The target is an Lrp/AsnC family transcriptional regulator from Enterococcus raffinosus, and the sequence used may represent only one domain of it. The site is a compact patch of helix and loop in its N-terminal half, and the binder is an antibody Fv. All structures and outcomes described here are computed, with no experimental measurement of affinity behind them.

Target sequence: MDETDKKILNLLKENARIPYSEIAQKVSLSPPAVKERITKMENTGIIDKYTIHINHKKLGKSIIAFIMFETINCKAF

Starting design: VH: QVQLKQSGPGLVQPSQSLSITCTVSGFSLTGVNVHWVRQSPGKGLEWLGVIWTTGNTAYNTPFTSRLSINKDNSKSQVFFKMNSLQSNDTAIYYCARTESPDDDYILYWGQGTLVTVSA VL: DILLTQSPVILSVSPGERVSFSCRASQSADKYLHWYQQRTNGSPRLLIKYASELQSGIPSRFSGSGSGTDFTLSINSVESEDIADYYCQQSFSSPQTFGAGTKLELK

Here is the predicted structure of the unmutated complex.
Amino acid sequence: MDETDKKILNLLKENARIPYSEIAQKVSLSPPAVKERITKMENTGIIDKYTIHINHKKLGKSIIAFIMFETINCKAF
Amino acid sequence: QVQLKQSGPGLVQPSQSLSITCTVSGFSLTGVNVHWVRQSPGKGLEWLGVIWTTGNTAYNTPFTSRLSINKDNSKSQVFFKMNSLQSNDTAIYYCARTESPDDDYILYWGQGTLVTVSA
Amino acid sequence: DILLTQSPVILSVSPGERVSFSCRASQSADKYLHWYQQRTNGSPRLLIKYASELQSGIPSRFSGSGSGTDFTLSINSVESEDIADYYCQQSFSSPQTFGAGTKLELK
Repeated sequence: MDETDKKILNLLKENARIPYSEIAQKVSLSPPAVKERITKMENTGIIDKYTIHINHKKLGKSIIAFIMFETINCKAF
Repeated sequence: QVQLKQSGPGLVQPSQSLSITCTVSGFSLTGVNVHWVRQSPGKGLEWLGVIWTTGNTAYNTPFTSRLSINKDNSKSQVFFKMNSLQSNDTAIYYCARTESPDDDYILYWGQGTLVTVSA
Repeated sequence: DILLTQSPVILSVSPGERVSFSCRASQSADKYLHWYQQRTNGSPRLLIKYASELQSGIPSRFSGSGSGTDFTLSINSVESEDIADYYCQQSFSSPQTFGAGTKLELK
């Protein structure tokens, strides 16, 4: 893991869909050299998984409503 | 049916600006990089620059002070603007894309826009 | 910048002959060397990608070979529709660069 690999990781952390040729420009490598480094980090587990951040407010408030419904149902008779 | 269709002028006076619009169809600009290449009798084929899926750009060094590439993803349009044209800028200008954003070869080319800068 | 030198400038051959186009890079382009055909009044057309991979829809009479600094495009039996200019392009190092071209003409 050298300084170039750390720069590549930081760029991927900001945007996992950044094109290899754009990374290559920013780290002064060829696009094939960038791809090789990323593939190695994936194969060795340094890059564990890719995931997303979800804007739950735009998805709706169904989670909040579900929690409130469960609270109401827990009242004793 | 991937297509890149170019607008453009035919004749430009010295020191004026060139604007070319590349309108794409059959694909989304959010998934590709768009390159610009020109072809002139004096210098042959020259790579001018790229606009990436992210909207960021890079330009070939001789053009950094006078070239601007922008895009509007919702309109499927890429805009090429070059300032301070001189007679040696007379060329056919192409917008072009690779097969995918990770590929290095250019597969799809626009029809070209002939730009003549009067002497 | 990687300079691509194409030779010869002009190839004159008879129909049915085998022809080879040379492209030499000033420093290694690895396999990141591509070949284009351009007919009169046309846009460039990709023939070969990554030195030796034939692009879909291109006739099998076209082939490419080489790596590093020496690359060859070949047509094993020239047809009249192959009259065109041929260009190599490297994408290994920024800026991308093109050769000056080789013109193919029939005798």

Residues are numbered sequentially along each chain, not by an antibody numbering scheme. The site comprises target Y20, S21, E22, A24, Q25, K26, P31 and P32 in helices, and N15, I18, P19, L29 and S30 in loops. Each variant is built on the running best, initially the starting design, and compared with it.

## Heavy-chain W52G

Heavy-chain W52, in CDR-H2, lies against target P19, S21, E22 and Q25 and hydrogen-bonds to S21. The W52G variant is predicted to bind far more weakly than the running best. No reliable complex emerges, probably because glycine gives up both the broad indole surface and its hydrogen-bond donor.

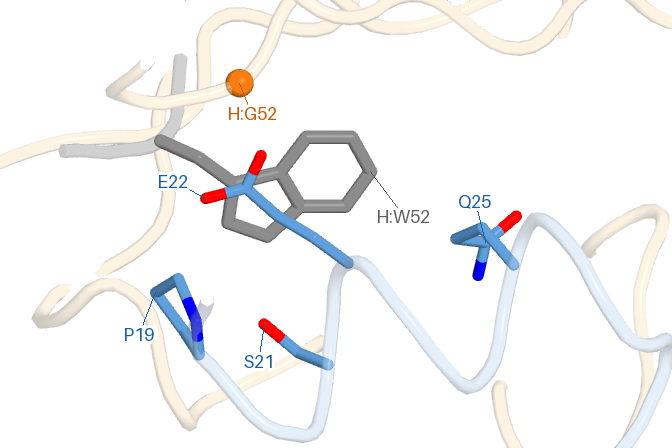
Heavy-chain W52G near target P19, S21, E22 and Q25, with the old side chain gray, the new one orange and target residues blue. These views use one predicted model apiece and draw its polar contacts as dashes; only those that persist from model to model count as bonds in the text.

## Light-chain S91R

Light-chain S91, in CDR-L3, only grazes target P31. The binder with S91R is predicted to outbind the running best. Arginine rests against P31, suggesting that its long side chain fills space that serine leaves open. S91R is carried forward.

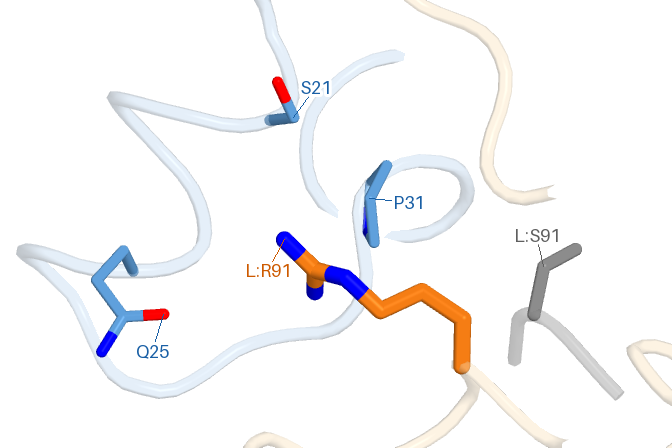
Light-chain S91R with target S21, Q25 and P31.

## Heavy-chain D102E

Heavy-chain D102, in CDR-H3, packs against target Y20 and hydrogen-bonds to its backbone. For D102E, the computed verdict on binding is unfavorable. Glutamate still touches Y20 and gains a salt bridge to target K35, but the backbone hydrogen bond disappears, as does the packing of heavy-chain P101 on target P19 and of light-chain F92 on target S30. The extra methylene apparently disturbs the fit by more than the new charge pair repays.

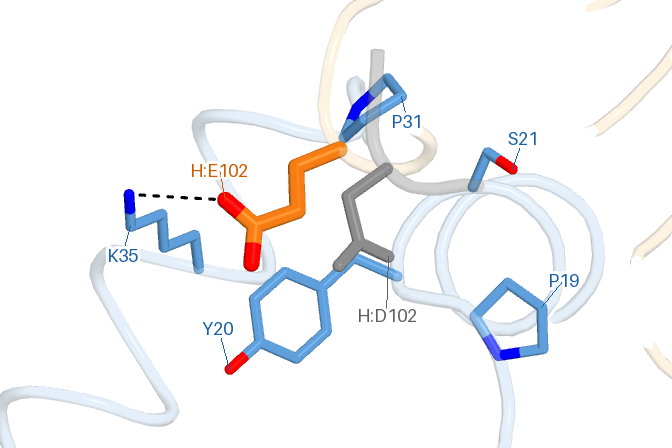
Heavy-chain D102E with target P19, Y20, S21, P31 and K35.

## Heavy-chain P101I

Heavy-chain P101, also in CDR-H3, sits against target P19, and its backbone hydrogen-bonds to target S21. The binder bearing P101I is expected to fall far short of the running best. It cannot be placed on the target with confidence. Proline restricts the backbone and may hold the loop in a shape that a branched isoleucine cannot maintain.

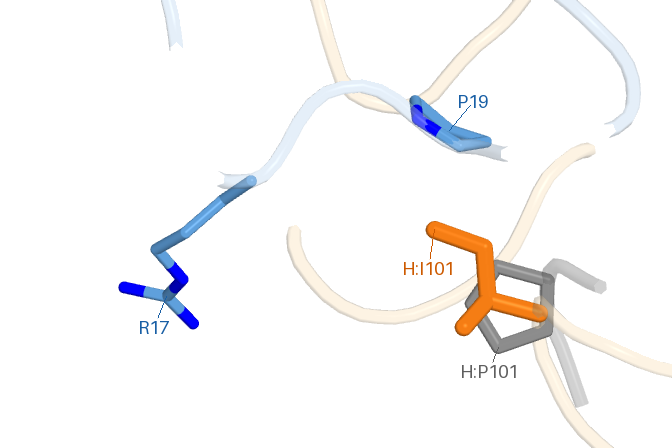
Heavy-chain P101I, laid onto the earlier design's pose, with target R17 and P19.

## Heavy-chain W52K

This substitution puts lysine in place of the CDR-H2 tryptophan that covers target P19, S21, E22 and Q25. With W52K, predicted affinity decreases sharply. The variant has no dependable binding arrangement. Lysine could in principle pair with target E22, but a thin, flexible chain seems a poor replacement for a flat ring spanning several residues.

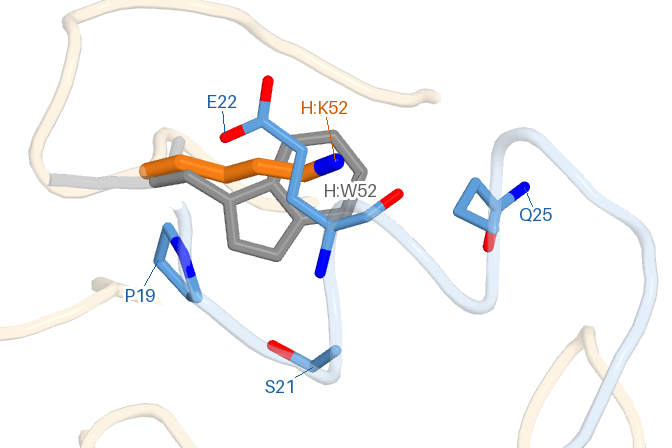
Heavy-chain W52K, laid onto the earlier design's pose, with target P19, S21, E22 and Q25.

## Heavy-chain D104R

Heavy-chain D104, in CDR-H3, makes only marginal contact with target P32. Once D104R is made, the binder is predicted to grip the target much more loosely than the running best does. No credible complex is found, and so slight an original contact does not explain the loss. The larger, oppositely charged residue may crowd the interface or unsettle the loop.

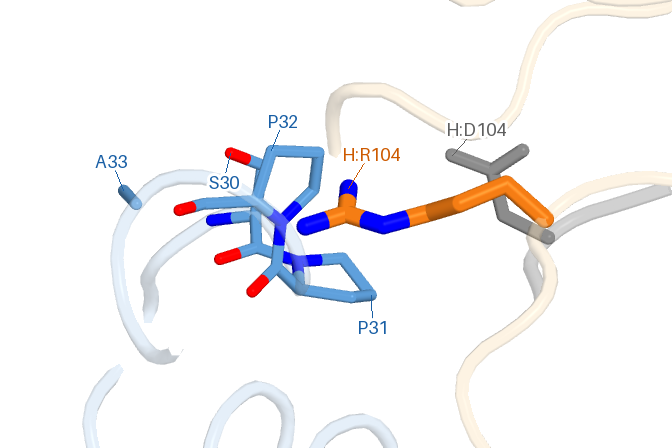
Heavy-chain D104R, laid onto the earlier design's pose, with target S30, P31, P32 and A33.

## Heavy-chain T54L

Heavy-chain T54, in CDR-H2, both packs against target E22 and hydrogen-bonds to it. Set against the running best, the T54L variant is predicted to bind far more weakly. Its position on the target is unresolved. Leucine has no hydroxyl to offer and brings nonpolar bulk beside a carboxylate, either of which could account for the loss.

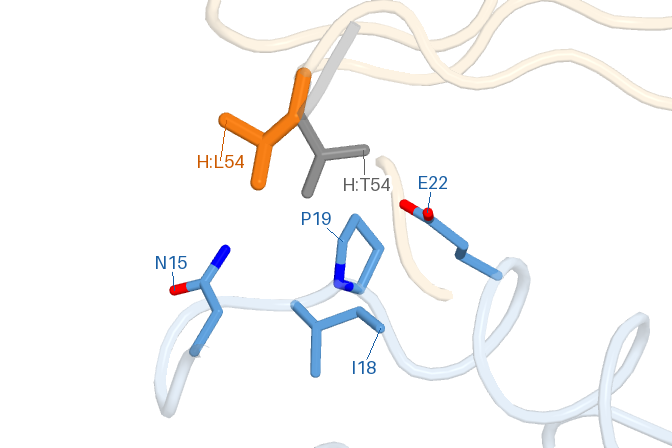
Heavy-chain T54L with target N15, I18, P19 and E22.

## Heavy-chain A58V

Heavy-chain A58, in CDR-H2, rests against target Q25. The binder with A58V is predicted to underperform the running best by a wide margin. No trustworthy pose results. Valine adds only two methyl groups, so the likely reading is that there is little spare room at this position.

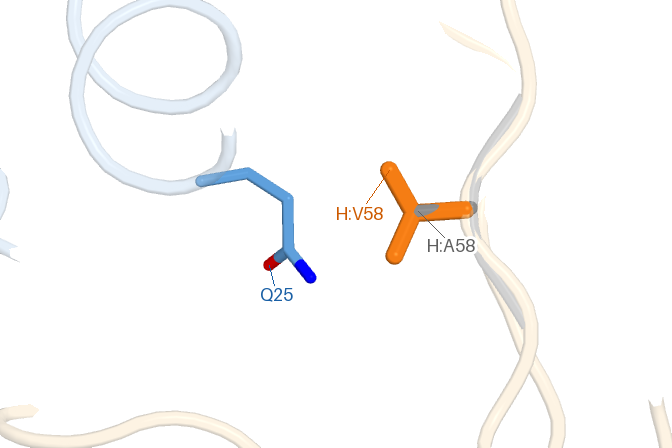
Heavy-chain A58V, laid onto the earlier design's pose, with target Q25.

## Heavy-chain T54N

Here asparagine replaces the CDR-H2 threonine that touches and hydrogen-bonds to target E22. For T54N, the predicted effect on binding is unfavorable. The binder adopts a different pose, in which N54 has left E22 and merely brushes target Q25. Asparagine can donate hydrogen bonds, so the position seems to depend on threonine's particular reach and shape as well as its polarity.

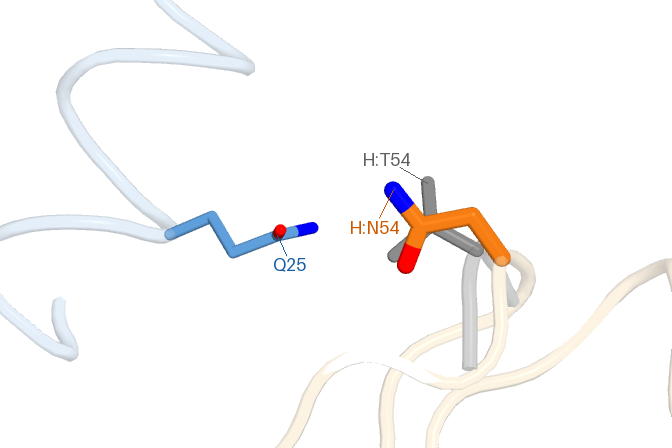
Heavy-chain T54N with target Q25, the old binder laid onto the new pose.

## Light-chain F92T

Light-chain F92, in CDR-L3, packs against target S30. The binder bearing F92T is predicted to outperform the running best. Threonine itself only skims target L29 and S30, but the neighboring light-chain R91 gains a hydrogen bond to target Q25. The benefit may therefore be indirect, with removal of the ring letting the loop settle so that the arginine reaches a partner. F92T is kept alongside S91R.

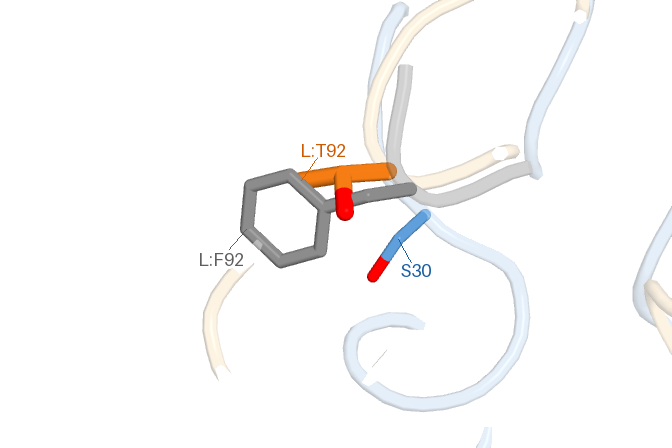
Light-chain F92T with target S30.

## Light-chain Y32D

In the running best, light-chain Y32 of CDR-L1 lies against target S30 and P32. With Y32D, affinity for the target is expected to increase. Aspartate makes only faint contact with target S30, P31 and P32, so the contacts do not explain the gain. One possibility is that a smaller side chain eases crowding at this end of the site. Y32D joins the running best.

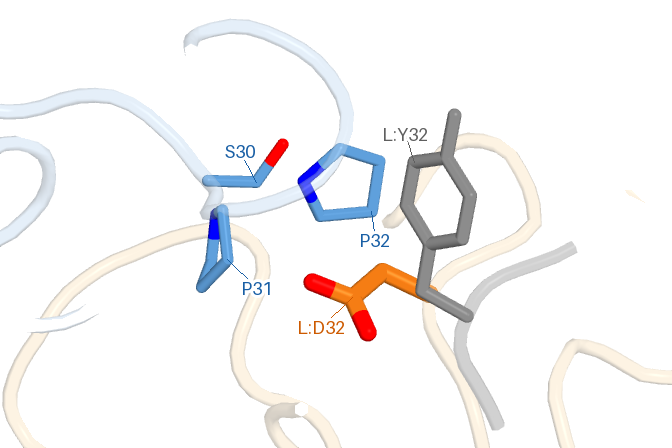
Light-chain Y32D with target S30, P31 and P32.

## Heavy-chain T54D

Heavy-chain T54 still packs on and hydrogen-bonds to target E22. Once T54D is made, the modelled binder grips the target far more loosely than the running best does. No convincing complex forms. As with leucine and asparagine, the fit of threonine's hydroxyl is presumably lost, and aspartate would also set one negative charge against another.

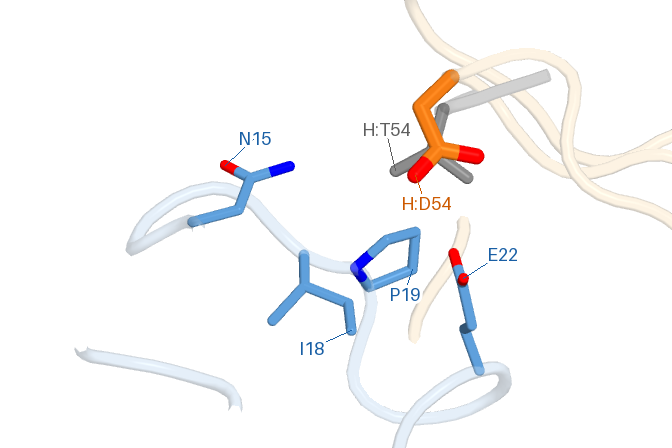
Heavy-chain T54D, laid onto the earlier design's pose, with target N15, I18, P19 and E22.

## Light-chain D32T

Light-chain D32 sits at the edge of contact with target S30, P31 and P32. The D32T variant and the running best are predicted to bind about equally well. Threonine lightly touches S30 and P32. Since a neutral residue serves as well, the earlier gain over tyrosine probably owes more to size than to charge. The running best retains D32.

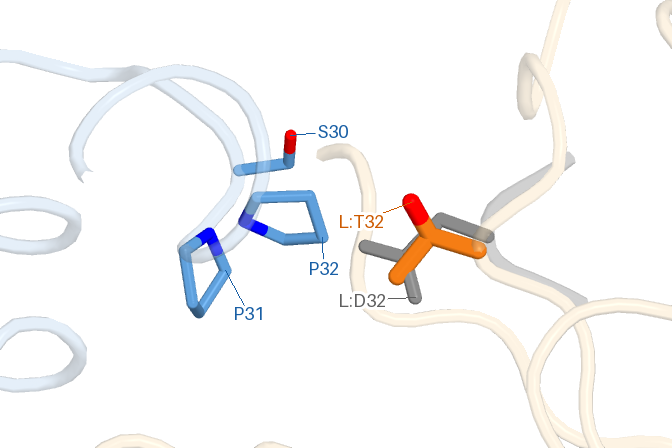
Light-chain D32T with target S30, P31 and P32.

## Heavy-chain W52H

Histidine now replaces heavy-chain W52, which spans target P19, S21, E22 and Q25 and hydrogen-bonds to S21. The binder with W52H is predicted to underperform the running best severely. As with glycine and lysine, no reliable pose is obtained. Histidine is aromatic and can donate a hydrogen bond, which suggests that the full size and geometry of the indole matter.

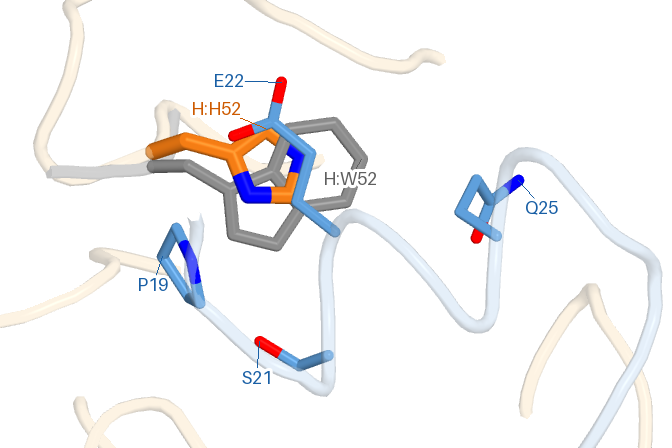
Heavy-chain W52H, laid onto the earlier design's pose, with target P19, S21, E22 and Q25.

## Light-chain S94H

Light-chain S94, in CDR-L3, hydrogen-bonds to target Q25. For S94H, the computed verdict on binding is unfavorable. Histidine keeps a hydrogen bond to Q25 and also packs against it, while light-chain D32 now rests on target P32. However, light-chain R91 loses its own hydrogen bond to Q25. The ring may displace the arginine from their shared partner, at a cost that the added packing does not recover.

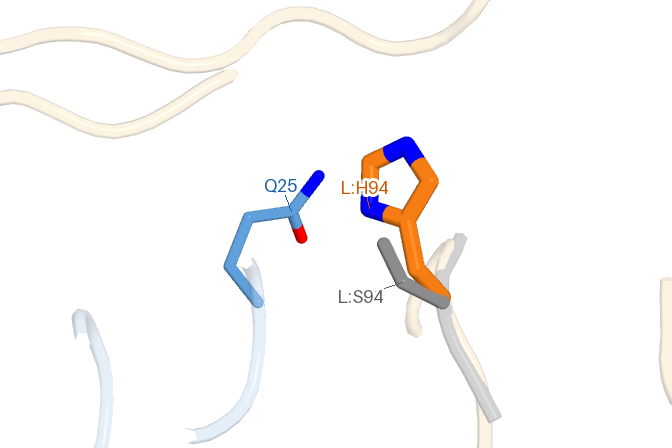
Light-chain S94H with target Q25.

## What the target asks of a binder

The best design overall carries light-chain Y32D/S91R/F92T and an unchanged heavy chain. It is predicted to bind far better than the starting design, although confidence in its modelled interface is only moderate.

Final design: VH: QVQLKQSGPGLVQPSQSLSITCTVSGFSLTGVNVHWVRQSPGKGLEWLGVIWTTGNTAYNTPFTSRLSINKDNSKSQVFFKMNSLQSNDTAIYYCARTESPDDDYILYWGQGTLVTVSA VL: DILLTQSPVILSVSPGERVSFSCRASQSADKDLHWYQQRTNGSPRLLIKYASELQSGIPSRFSGSGSGTDFTLSINSVESEDIADYYCQQRTSSPQTFGAGTKLELK

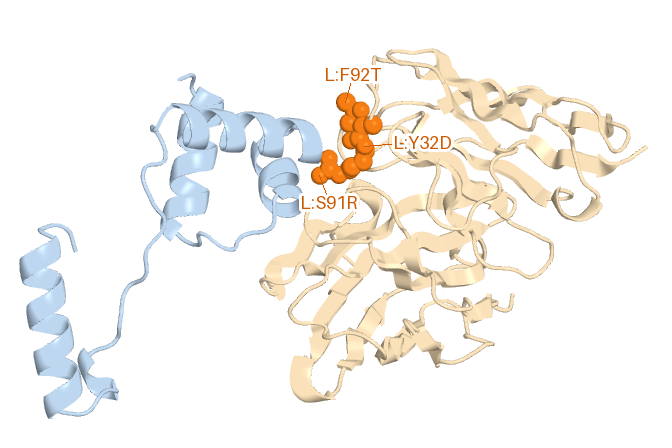
The whole final complex, with the target pale blue, the binder pale orange and the side chains that differ from the start as orange spheres.

The predictions favor preserving the heavy-chain contacts around target P19 to Q25. These call for a broad indole at heavy-chain 52, a threonine at 54 to hydrogen-bond to target E22, and a small alanine at 58 against target Q25. In CDR-H3, they favor proline at 101 against target P19, a short aspartate at 102 for the backbone of target Y20, and aspartate over arginine at 104, which packs on target P31 in the final model. Heavy-chain N33, T53 and N56 also contact the target but are not varied.

On the light chain, the predictions favor a long hydrogen-bond donor at 91, where arginine ultimately packs on target P31 and bonds to both target Q25 and the backbone of target L29. Around it they favor small polar residues: threonine at 92, serine at 94 and aspartate or threonine at 32. Light-chain Y50, also not varied, packs on target P32.

The changes predicted to be harmful, and so best avoided, are smaller replacements for heavy-chain W52, added bulk beside target Q25, an acid facing target E22, and substitutions that gain a salt bridge or extra packing at the expense of an existing hydrogen bond.